Researcher: The target is an ATP-dependent DNA ligase family profile domain-containing protein from Eukaryota, and the sequence may be one domain of it: MDNTGDSLDLIGAYNGRGKRTGSFGGFLLACYDDKKEEFQSICKIGSGFSEQMLNEISLRLKNQVIRHPKSYYRFTDATKPDVWLEPTEVWEVKAADLSISPVYLAAAGSVDVIKGISQRFPRLIHVREDKKPEDATTSGQVADIYVSCSKHQPWKQLI
The binder is a 64-residue minibinder, and this is its starting design: MTLEEVREILEREVERLKRYFSKEEAYYLIDEAFIEVQMRGYDVSEEEALEILIEVKREYLRRR

The predicted pose of the binder on its target:
Amino acid sequence: MDNTGDSLDLIGAYNGRGKRTGSFGGFLLACYDDKKEEFQSICKIGSGFSEQMLNEISLRLKNQVIRHPKSYYRFTDATKPDVWLEPTEVWEVKAADLSISPVYLAAAGSVDVIKGISQRFPRLIHVREDKKPEDATTSGQVADIYVSCSKHQPWKQLI
Amino acid sequence: MTLEEVREILEREVERLKRYFSKEEAYYLIDEAFIEVQMRGYDVSEEEALEILIEVKREYLRRR
Repeated sequence: MDNTGDSLDLIGAYNGRGKRTGSFGGFLLACYDDKKEEFQSICKIGSGFSEQMLNEISLRLKNQVIRHPKSYYRFTDATKPDVWLEPTEVWEVKAADLSISPVYLAAAGSVDVIKGISQRFPRLIHVREDKKPEDATTSGQVADIYVSCSKHQPWKQLI
Repeated sequence: MTLEEVREILEREVERLKRYFSKEEAYYLIDEAFIEVQMRGYDVSEEEALEILIEVKREYLRRR
């Protein structure tokens, strides 16, 4: 990921615990596959939030809760959120790296035959109110960035 | 949450992951344990919490 960050779709939330009890404590984000018209899970995010922001976000998202994931959401049981959300918000996120993942499905089959790609150590930069859900970072862009980074730092694949 | 409490949660998650995943799979999944810490909130800086995660991952790689 570069310094401009990535824009990702918010598709789920996890209940907060400890100090974050009473609000959501983390969120499931997705990139958009514009060819398959689906949202593909790419990371959980819990960084970049003040307590006040989490409270405000939690109240705002109550209106977007849906009982079941959309048929066009791609996720595994390992990443299943406590609450599913209508895909209405796009968040700008900065991550340290991309990795092949056994539990996320972003661009699955593009680089690895089966596995997807995930963001490592994502943090929220800000909400992108200027973007619609279909305007988020695409699965193709995620795969291209991954391949580009692997060529420059091939030793990262061994960790 | 204190740094020691952060370490305890991360070490517990590493032991859980070791039971179900290969060493290579668990190494990447240890990052997910950090999300569990974040969802509880901590009193230390994110940098300090991340340093603990890195130490826990390094110790995991050294084990057989």

Modeller: The structures are computed models, and every effect on binding is a computed interface judgement too, not a laboratory measurement.

Researcher: Take Y28F/D43T first, one replacement in helix 2 and one in the loop after it. Is binding lost?

Modeller: No, it's predicted to be preserved, so the starting design stays the running best. Y28 rests against the target's S99, while F28 has no lasting contact. D43 forms a salt bridge with the target's K19; T43, having no charge, only grazes it. The binder's E32 also loses its salt bridge to the target's K44. The contacts don't explain why the prediction holds steady.

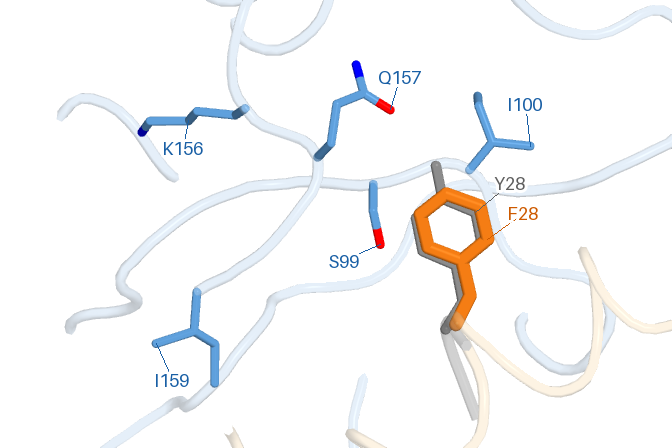
Y28F, with the old side chain in gray, the new one in orange and target residues including S99 and I100 in blue. Each close-up shows one of several predicted models, with close polar atoms joined by dashes; the description keeps to bonds found in a majority of the models.

Researcher: What's the effect of L29I/D31N, both in helix 2, on binding to the target?

Modeller: Neutral, by prediction, and the starting design remains the running best. L29 sits against the target's P102 and V103, and I29 loses both. D31 pairs with the target's R120 and touches F121; N31 has no charge for that pairing, but its side chain hydrogen-bonds to the backbone of F121. The pose shifts as well. Y27 reaches the target's W155, while D43 and E46 lose their bonds to K19 and S47. Gains and losses may roughly cancel.

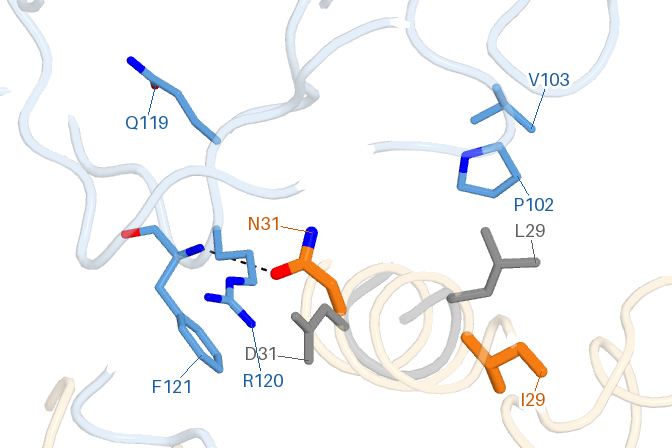
L29I and D31N, with the target's P102, V103, R120 and F121 among the residues drawn.

Researcher: Real talk, is I35L/E36M bad news for binding? Those are neighbours in helix 2.

Modeller: Yes, binding is predicted to suffer, and the running best is unchanged. L35 still lies against the target's K44, just as I35 does. E36 has only a glancing contact with the target's R17, and M36 has nothing steady. Removing a negative charge from beside a basic patch may contribute, but the two replacements aren't separated.

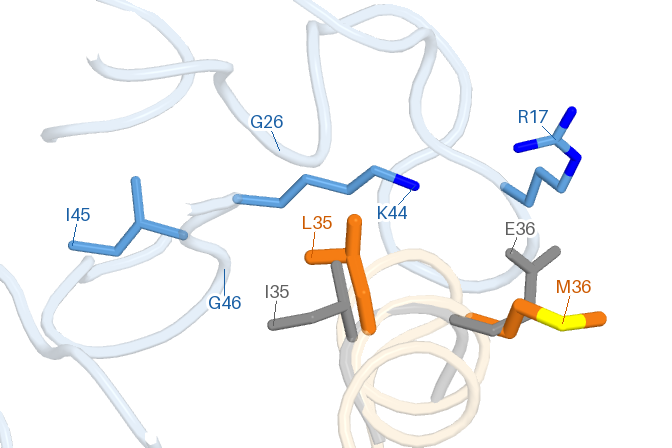
I35L and E36M, drawn with the target's R17, K44 and G46 among others.

Researcher: Back to the starting design, then. Is binding lost with Y28F/M39F, both in helix 2?

Modeller: No, the model expects it to be gained, and this mutant becomes the running best. F28 now contacts the target's S101, P102, V103, Y104, S118 and R120, where Y28 met only S99. M39 nestles against the target's Y14, G25 and G26; F39 keeps those and adds K44 and G46, along with the same backbone-to-backbone hydrogen bond to R17. I35 also reaches F121. The two hydrophobic rings probably suit these surfaces, though the gain can't be divided between them.

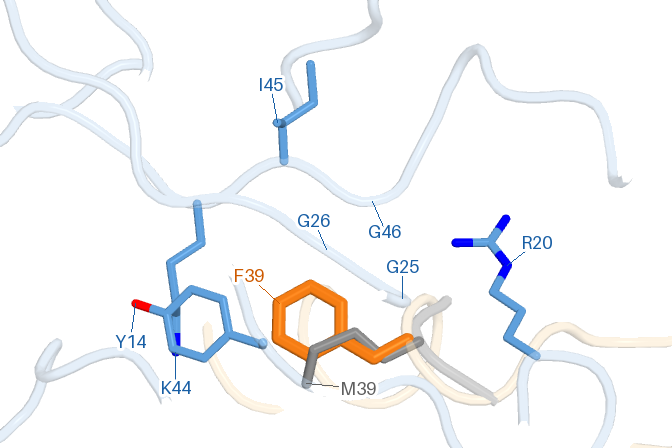
M39F, with the target's Y14, G25, G26, K44 and G46 among the residues drawn.

Researcher: With F28 and F39 carried forward, what's the effect of F39I/D43N on binding?

Modeller: Neutral, as predicted, so F39 and D43 stay. I39 still covers the target's Y14, G25 and G26, but gives up K44, G46 and the backbone bond to R17. N43 swaps the salt bridge with K19 for a hydrogen bond. The pose shifts: F28 loses S101, P102 and Y104, while Y20 settles on the target's A78. I39 is still hydrophobic, which may be why so little changes.

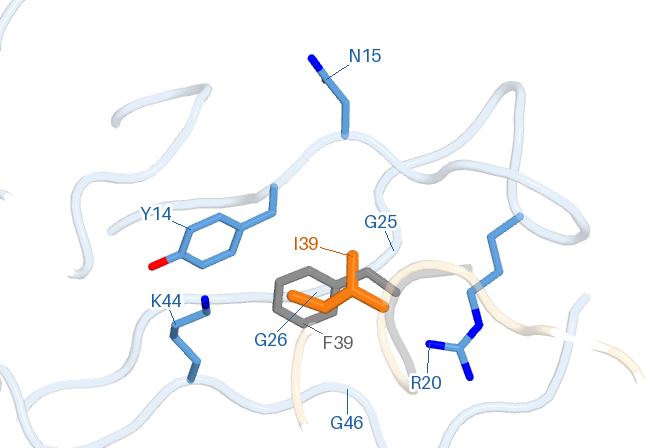
F39I, with the target's Y14, G25, G26, K44 and G46 among the residues drawn.

Researcher: Is F39Y/R40Q bad news? It puts a hydroxyl on the ring at 39 and removes the charge at 40.

Modeller: Yes, binding is predicted to suffer badly, and the running best stands. Y39 keeps the target's Y14, G25 and G26 and the backbone bond to R17, but loses K44 and G46. Q40 removes a positive charge that sits close to the target's R17, yet still touches R17 and keeps its backbone bond to K19. I35 lets go of F121. The added polar group at 39 may be poorly suited to this spot, though Q40 could share the blame.

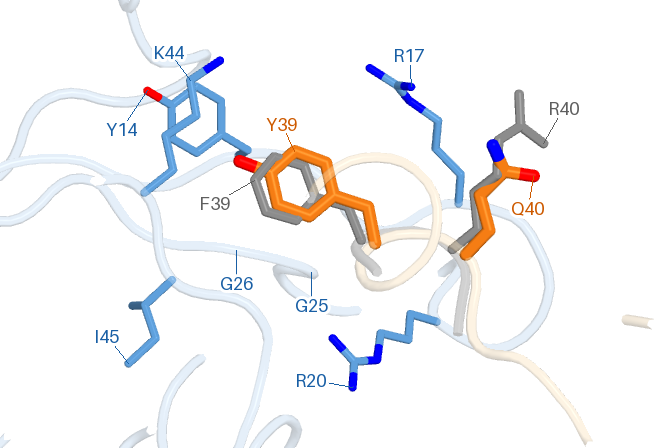
F39Y and R40Q, with the target's Y14, R17, G25, G26 and K44 among the residues drawn.

Researcher: Is binding lost with E36D/E46M, one replacement in helix 2 and one in helix 3?

Modeller: No, it's predicted to be preserved, and the running best doesn't change. In that design E36 forms a salt bridge with the target's K44, and D36 does the same, as its matching charge would suggest. E46 hydrogen-bonds to the target's S47, while M46 makes only slight contact. That bond appears to be worth little here.

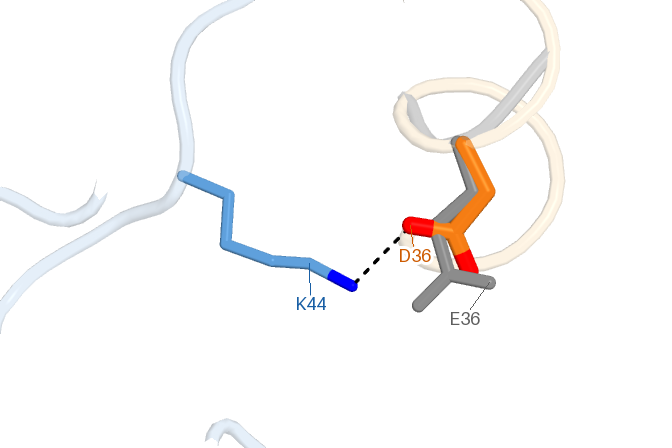
E36D, drawn with the target's K44.

Researcher: What's the effect of R40F/L53Y on binding? Position 53 is in helix 3.

Modeller: Negative, according to the model, so R40 and L53 remain. F40 keeps the contact with the target's R17 and the backbone bond to K19, and no longer places a positive charge near R17. Y53 still touches F121, as L53 does, though L50 loses its own hold on F121. These contacts don't really explain the decline.

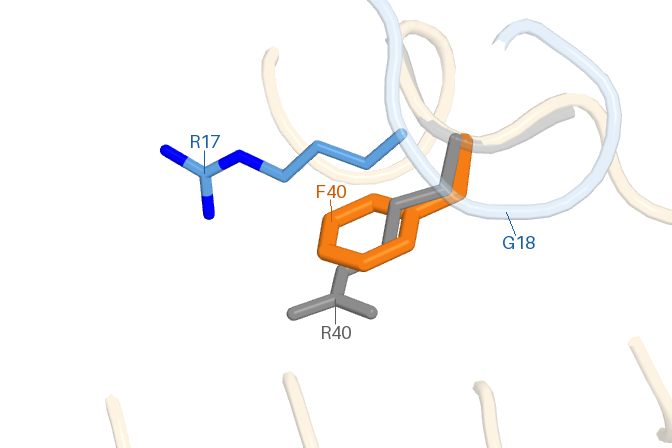
R40F, drawn with the target's R17 and G18.

Researcher: Real talk, is E36Y/R40Y bad news for binding?

Modeller: No, good news: binding is predicted to rise, and this mutant is the new running best. E36 gives up its salt bridge with the target's K44, but Y36 lies against both K44 and Y14. Y40 keeps R40's contact with R17 and its backbone bond to K19, without the like charge. Elsewhere, Y20 picks up the target's D77 and A78, and F21 picks up P102, while F34 loses F121. Y36's aromatic ring may suit Y14 and K44. Relief of repulsion at 40 can't be the whole story, since Q40 and F40 offer it too, in mutants that decline.

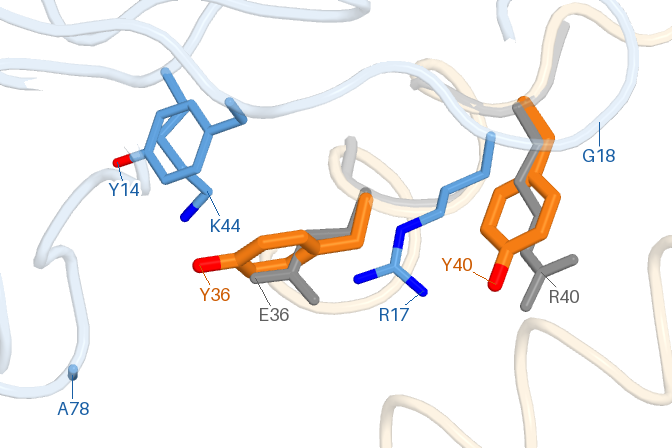
E36Y and R40Y, with the target's Y14, R17 and K44 among the residues drawn.

Researcher: Y36 and Y40 now join F28 and F39. Is binding lost with L50K/R63E, both in helix 3?

Modeller: No, the prediction is that it's preserved, and the running best stays put. L50 has no lasting target contact in this design, whereas K50 rests on the target's F121. Neither R63 nor E63 makes steady contact. F34 returns to F121 too. The extra contact brings no predicted benefit, so this edge of the interface seems tolerant.

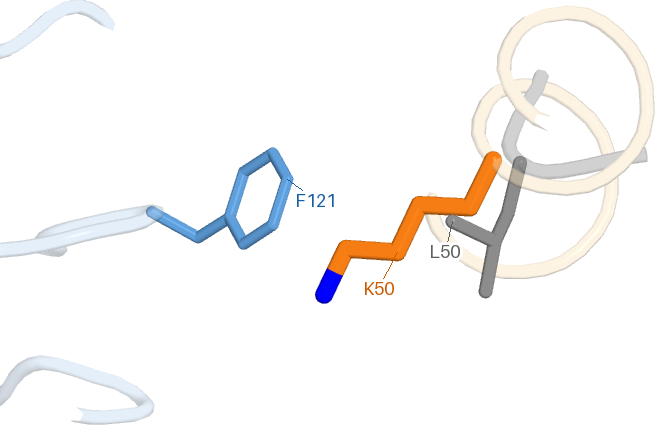
L50K, drawn with the target's F121.

Researcher: What's the effect of E32K/Y40L?

Modeller: Strongly negative, by prediction, so E32 and Y40 stay. E32 forms a salt bridge with the target's K44, hydrogen-bonds to Y104 and touches V103 and Y104. K32 has none of that and brings a second positive charge close to K44, where repulsion is a likely cost. L40 loses R17 but keeps the backbone bond to K19. In the shifted pose, E11 finds R120 and F121, while Y20 and F21 lose their contacts.

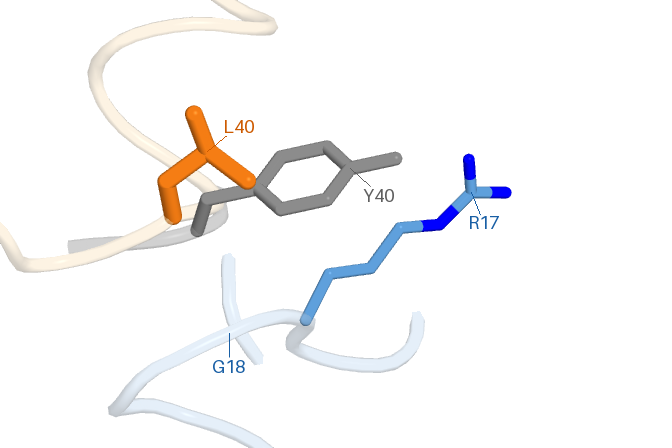
Y40L, drawn with the target's R17 and G18.

Researcher: Is E32Y/F39N bad news for binding?

Modeller: Yes, binding is predicted to suffer heavily, and the running best holds. Y32 keeps only a contact with the target's K44, without the salt bridge or anything at V103 and Y104. N39 bonds through its side chain to the backbone of R17 and G25, but leaves Y14, G26, K44 and G46. The pose shifts, and F28 loses P102. A small polar side chain is probably a poor stand-in for F39's ring, although Y32 may do harm as well.

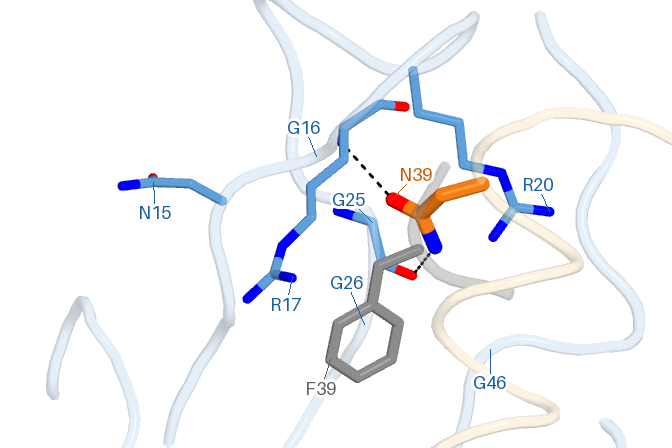
F39N, with the target's R17, R20, G25, G26 and G46 among the residues drawn.

Researcher: Is binding lost with I35W/F39W, two larger rings on helix 2?

Modeller: Yes, binding is predicted to decline sharply, so I35 and F39 remain. W35 extends from the target's K44 to Y14, G26 and G46. W39 keeps Y14 and G25 and adds R17, but loses G26, K44, G46 and its backbone bond. Y36 drops both Y14 and K44, and Y20 drops D77. The added bulk may be crowding Y36 out.

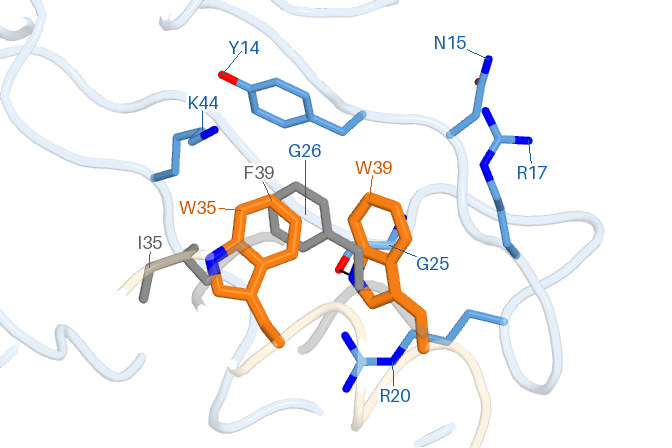
I35W and F39W, with the target's Y14, R17, G25, G26 and K44 among the residues drawn.

Researcher: What's the effect of I35D/F39Q on binding to the target?

Modeller: Negative, and by a wide margin in the prediction; the running best is kept. D35 still touches the target's K44. Q39's side chain hydrogen-bonds to K44 and to the backbone of N15, and the backbone bond to R17 survives, but F39's packing against Y14, G25, G26, K44 and G46 disappears. Y20 and F21 also lose their contacts, though L29 gains P102 and V103. Polar bonds apparently don't make up for the lost hydrophobic contact.

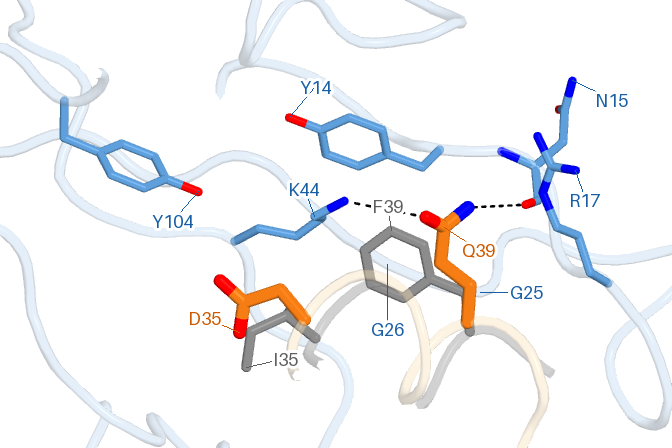
I35D and F39Q, with the target's Y14, N15, G25, G26 and K44 among the residues drawn.

Researcher: Real talk, is F21L/F28K bad news? F21 is in the loop before helix 2.

Modeller: Yes, the model has binding suffering badly, so both phenylalanines stay. F21 covers the target's P102 and V103, and L21 holds neither. F28 covers S99, I100 and P102, while K28 offers only a side-chain hydrogen bond to the backbone of I100. Y20 loses D77 and A78, and E25 loses P102. A charged chain likely suits this hydrophobic contact poorly, but L21 may share the cost.

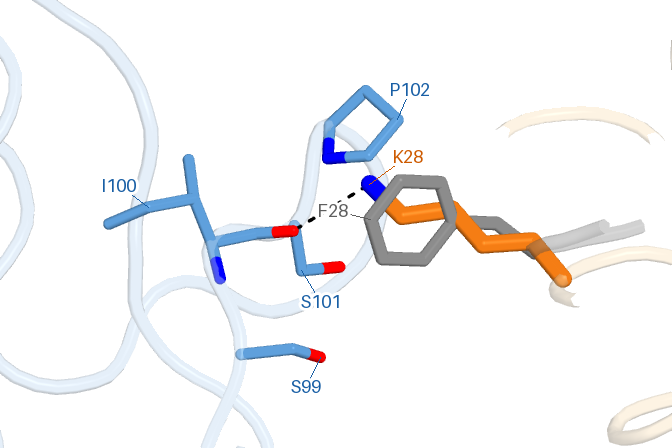
F28K, drawn with the target's S99, I100, S101 and P102.

Researcher: And F21N/F28V, is binding lost there?

Modeller: Yes, binding is predicted to decline, though less severely than in the mutant before it. The running best is unchanged. V28 keeps the target's P102 but not S99 or I100, and N21 has no steady contact. Y20 loses D77 and A78, and Y36 loses Y14, while E46 regains S47 and L50 regains F121. V28 is hydrophobic but smaller than F28, so it probably covers less.

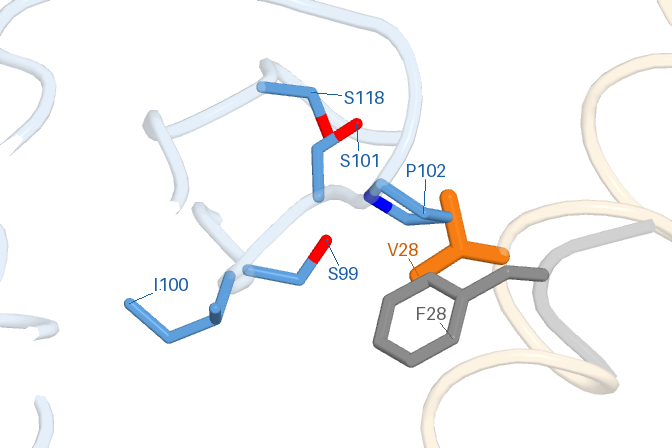
F28V, with the target's S99, I100 and P102 among the residues drawn.

Researcher: What's the effect of F39W/Y40W on binding?

Modeller: Negative, and strongly so by prediction; F39 and Y40 are retained. W39 touches the target's Y14, R17, G25 and G26 and bonds through its side chain to the backbone of G25, but loses K44, G46 and the backbone bond to R17. W40 keeps R17 and adds G18. L29 and F34 gain contacts, while Y20 and F21 lose theirs. The larger rings may simply be too big to fit without disturbing the rest.

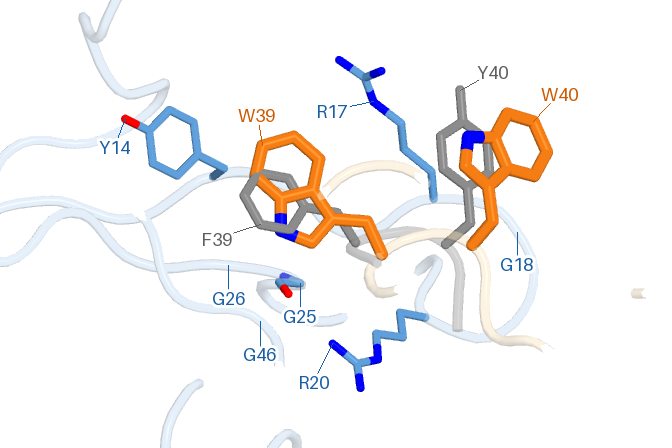
F39W and Y40W, with the target's Y14, R17, G18, G25 and G26 among the residues drawn.

Researcher: Is Y36E/F39M bad news for binding? It restores the starting residues at both positions.

Modeller: Yes, binding is predicted to suffer, and the running best stays. E36 forms salt bridges with the target's R17 and K44, in place of Y36's contacts with Y14 and K44. M39 keeps everything F39 has except G46. Y40 even adds a backbone bond to R20. So charge pairing at 36 doesn't offset the loss of two aromatic rings, which is the likeliest reason for the drop.

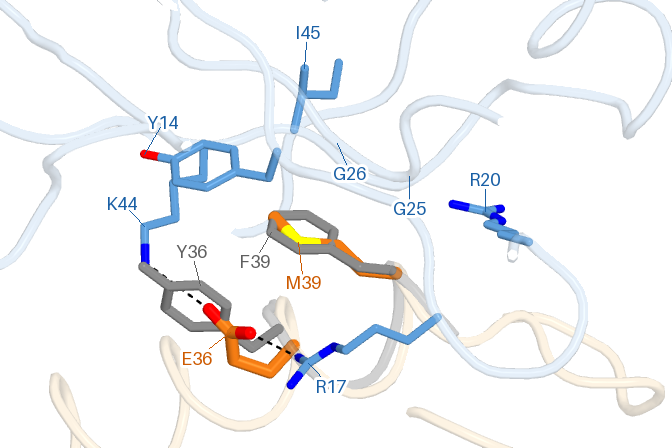
Y36E and F39M, with the target's Y14, R17, G25, G26 and K44 among the residues drawn.

Researcher: Is binding lost with D31N/F39L?

Modeller: Yes, a large decline is predicted, and the running best is kept. D31 forms a salt bridge with the target's R120 and touches F121; N31, uncharged, only skims that area. L39 keeps Y14, G25 and the backbone bond to R17, but loses G26, K44 and G46. Y36 also loses Y14. The missing salt bridge is a plausible part of the cost, but L39 arrives with it.

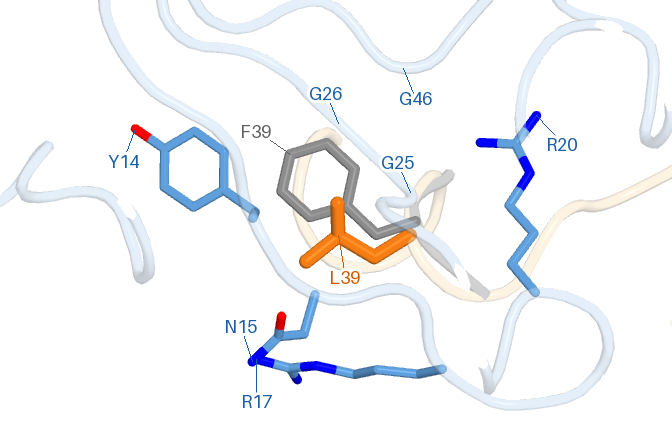
F39L, with the target's Y14, R17, G25, G26 and G46 among the residues drawn.

Researcher: Which design is the overall best, then?

Modeller: The one carrying Y28F/M39F/E36Y/R40Y, which is predicted to be far better than the starting design: MTLEEVREILEREVERLKRYFSKEEAYFLIDEAFIYVQFYGYDVSEEEALEILIEVKREYLRRR

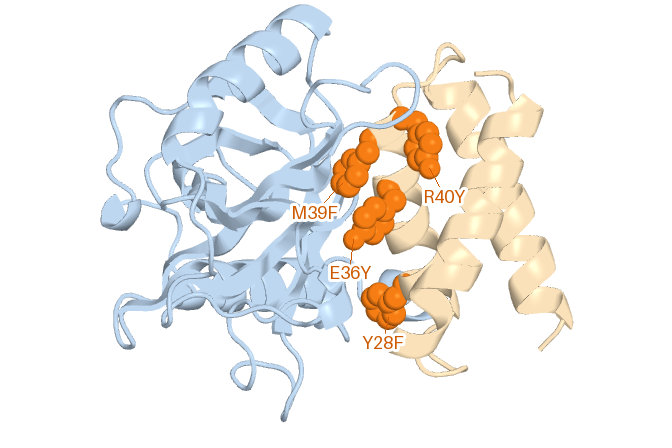
The whole final complex, with the target in pale blue, the binder in pale orange and the side chains that differ from the start as orange spheres.

Researcher: What does this target want from a binder?

Modeller: The predictions favor a helix 2 that presents hydrophobic and aromatic side chains, with acids placed to meet the target's basic residues. Position 39 is the most thoroughly tested. Phenylalanine suits the surface formed by the target's Y14, G25, G26, K44 and G46. Isoleucine holds level in one mutant, but tyrosine, tryptophan, asparagine, glutamine, leucine and methionine all appear in mutants that fall behind F39.

Researcher: And the other positions?

Modeller: At 28, phenylalanine against S99, I100 and P102 looks better than lysine or valine, though F21 changes alongside it both times. Tyrosines at 36 and 40 arrive together, so their credit is shared. Keep E32 facing K44 and Y104, since both mutants that replace it fall far behind. D31 opposite R120 is worth keeping, but the evidence is mixed: N31 is neutral in one pairing and costly in another.

Researcher: What should a designer avoid?

Modeller: Avoid placing a positive charge at 32, beside K44, or polar side chains at 39. Don't assume a bigger ring or an extra hydrogen bond helps, because several mutants gain such contacts and still decline. Positions 43, 46, 50 and 63 look more forgiving. Every mutant here changes two residues at once, so these are leanings about each position, not proofs.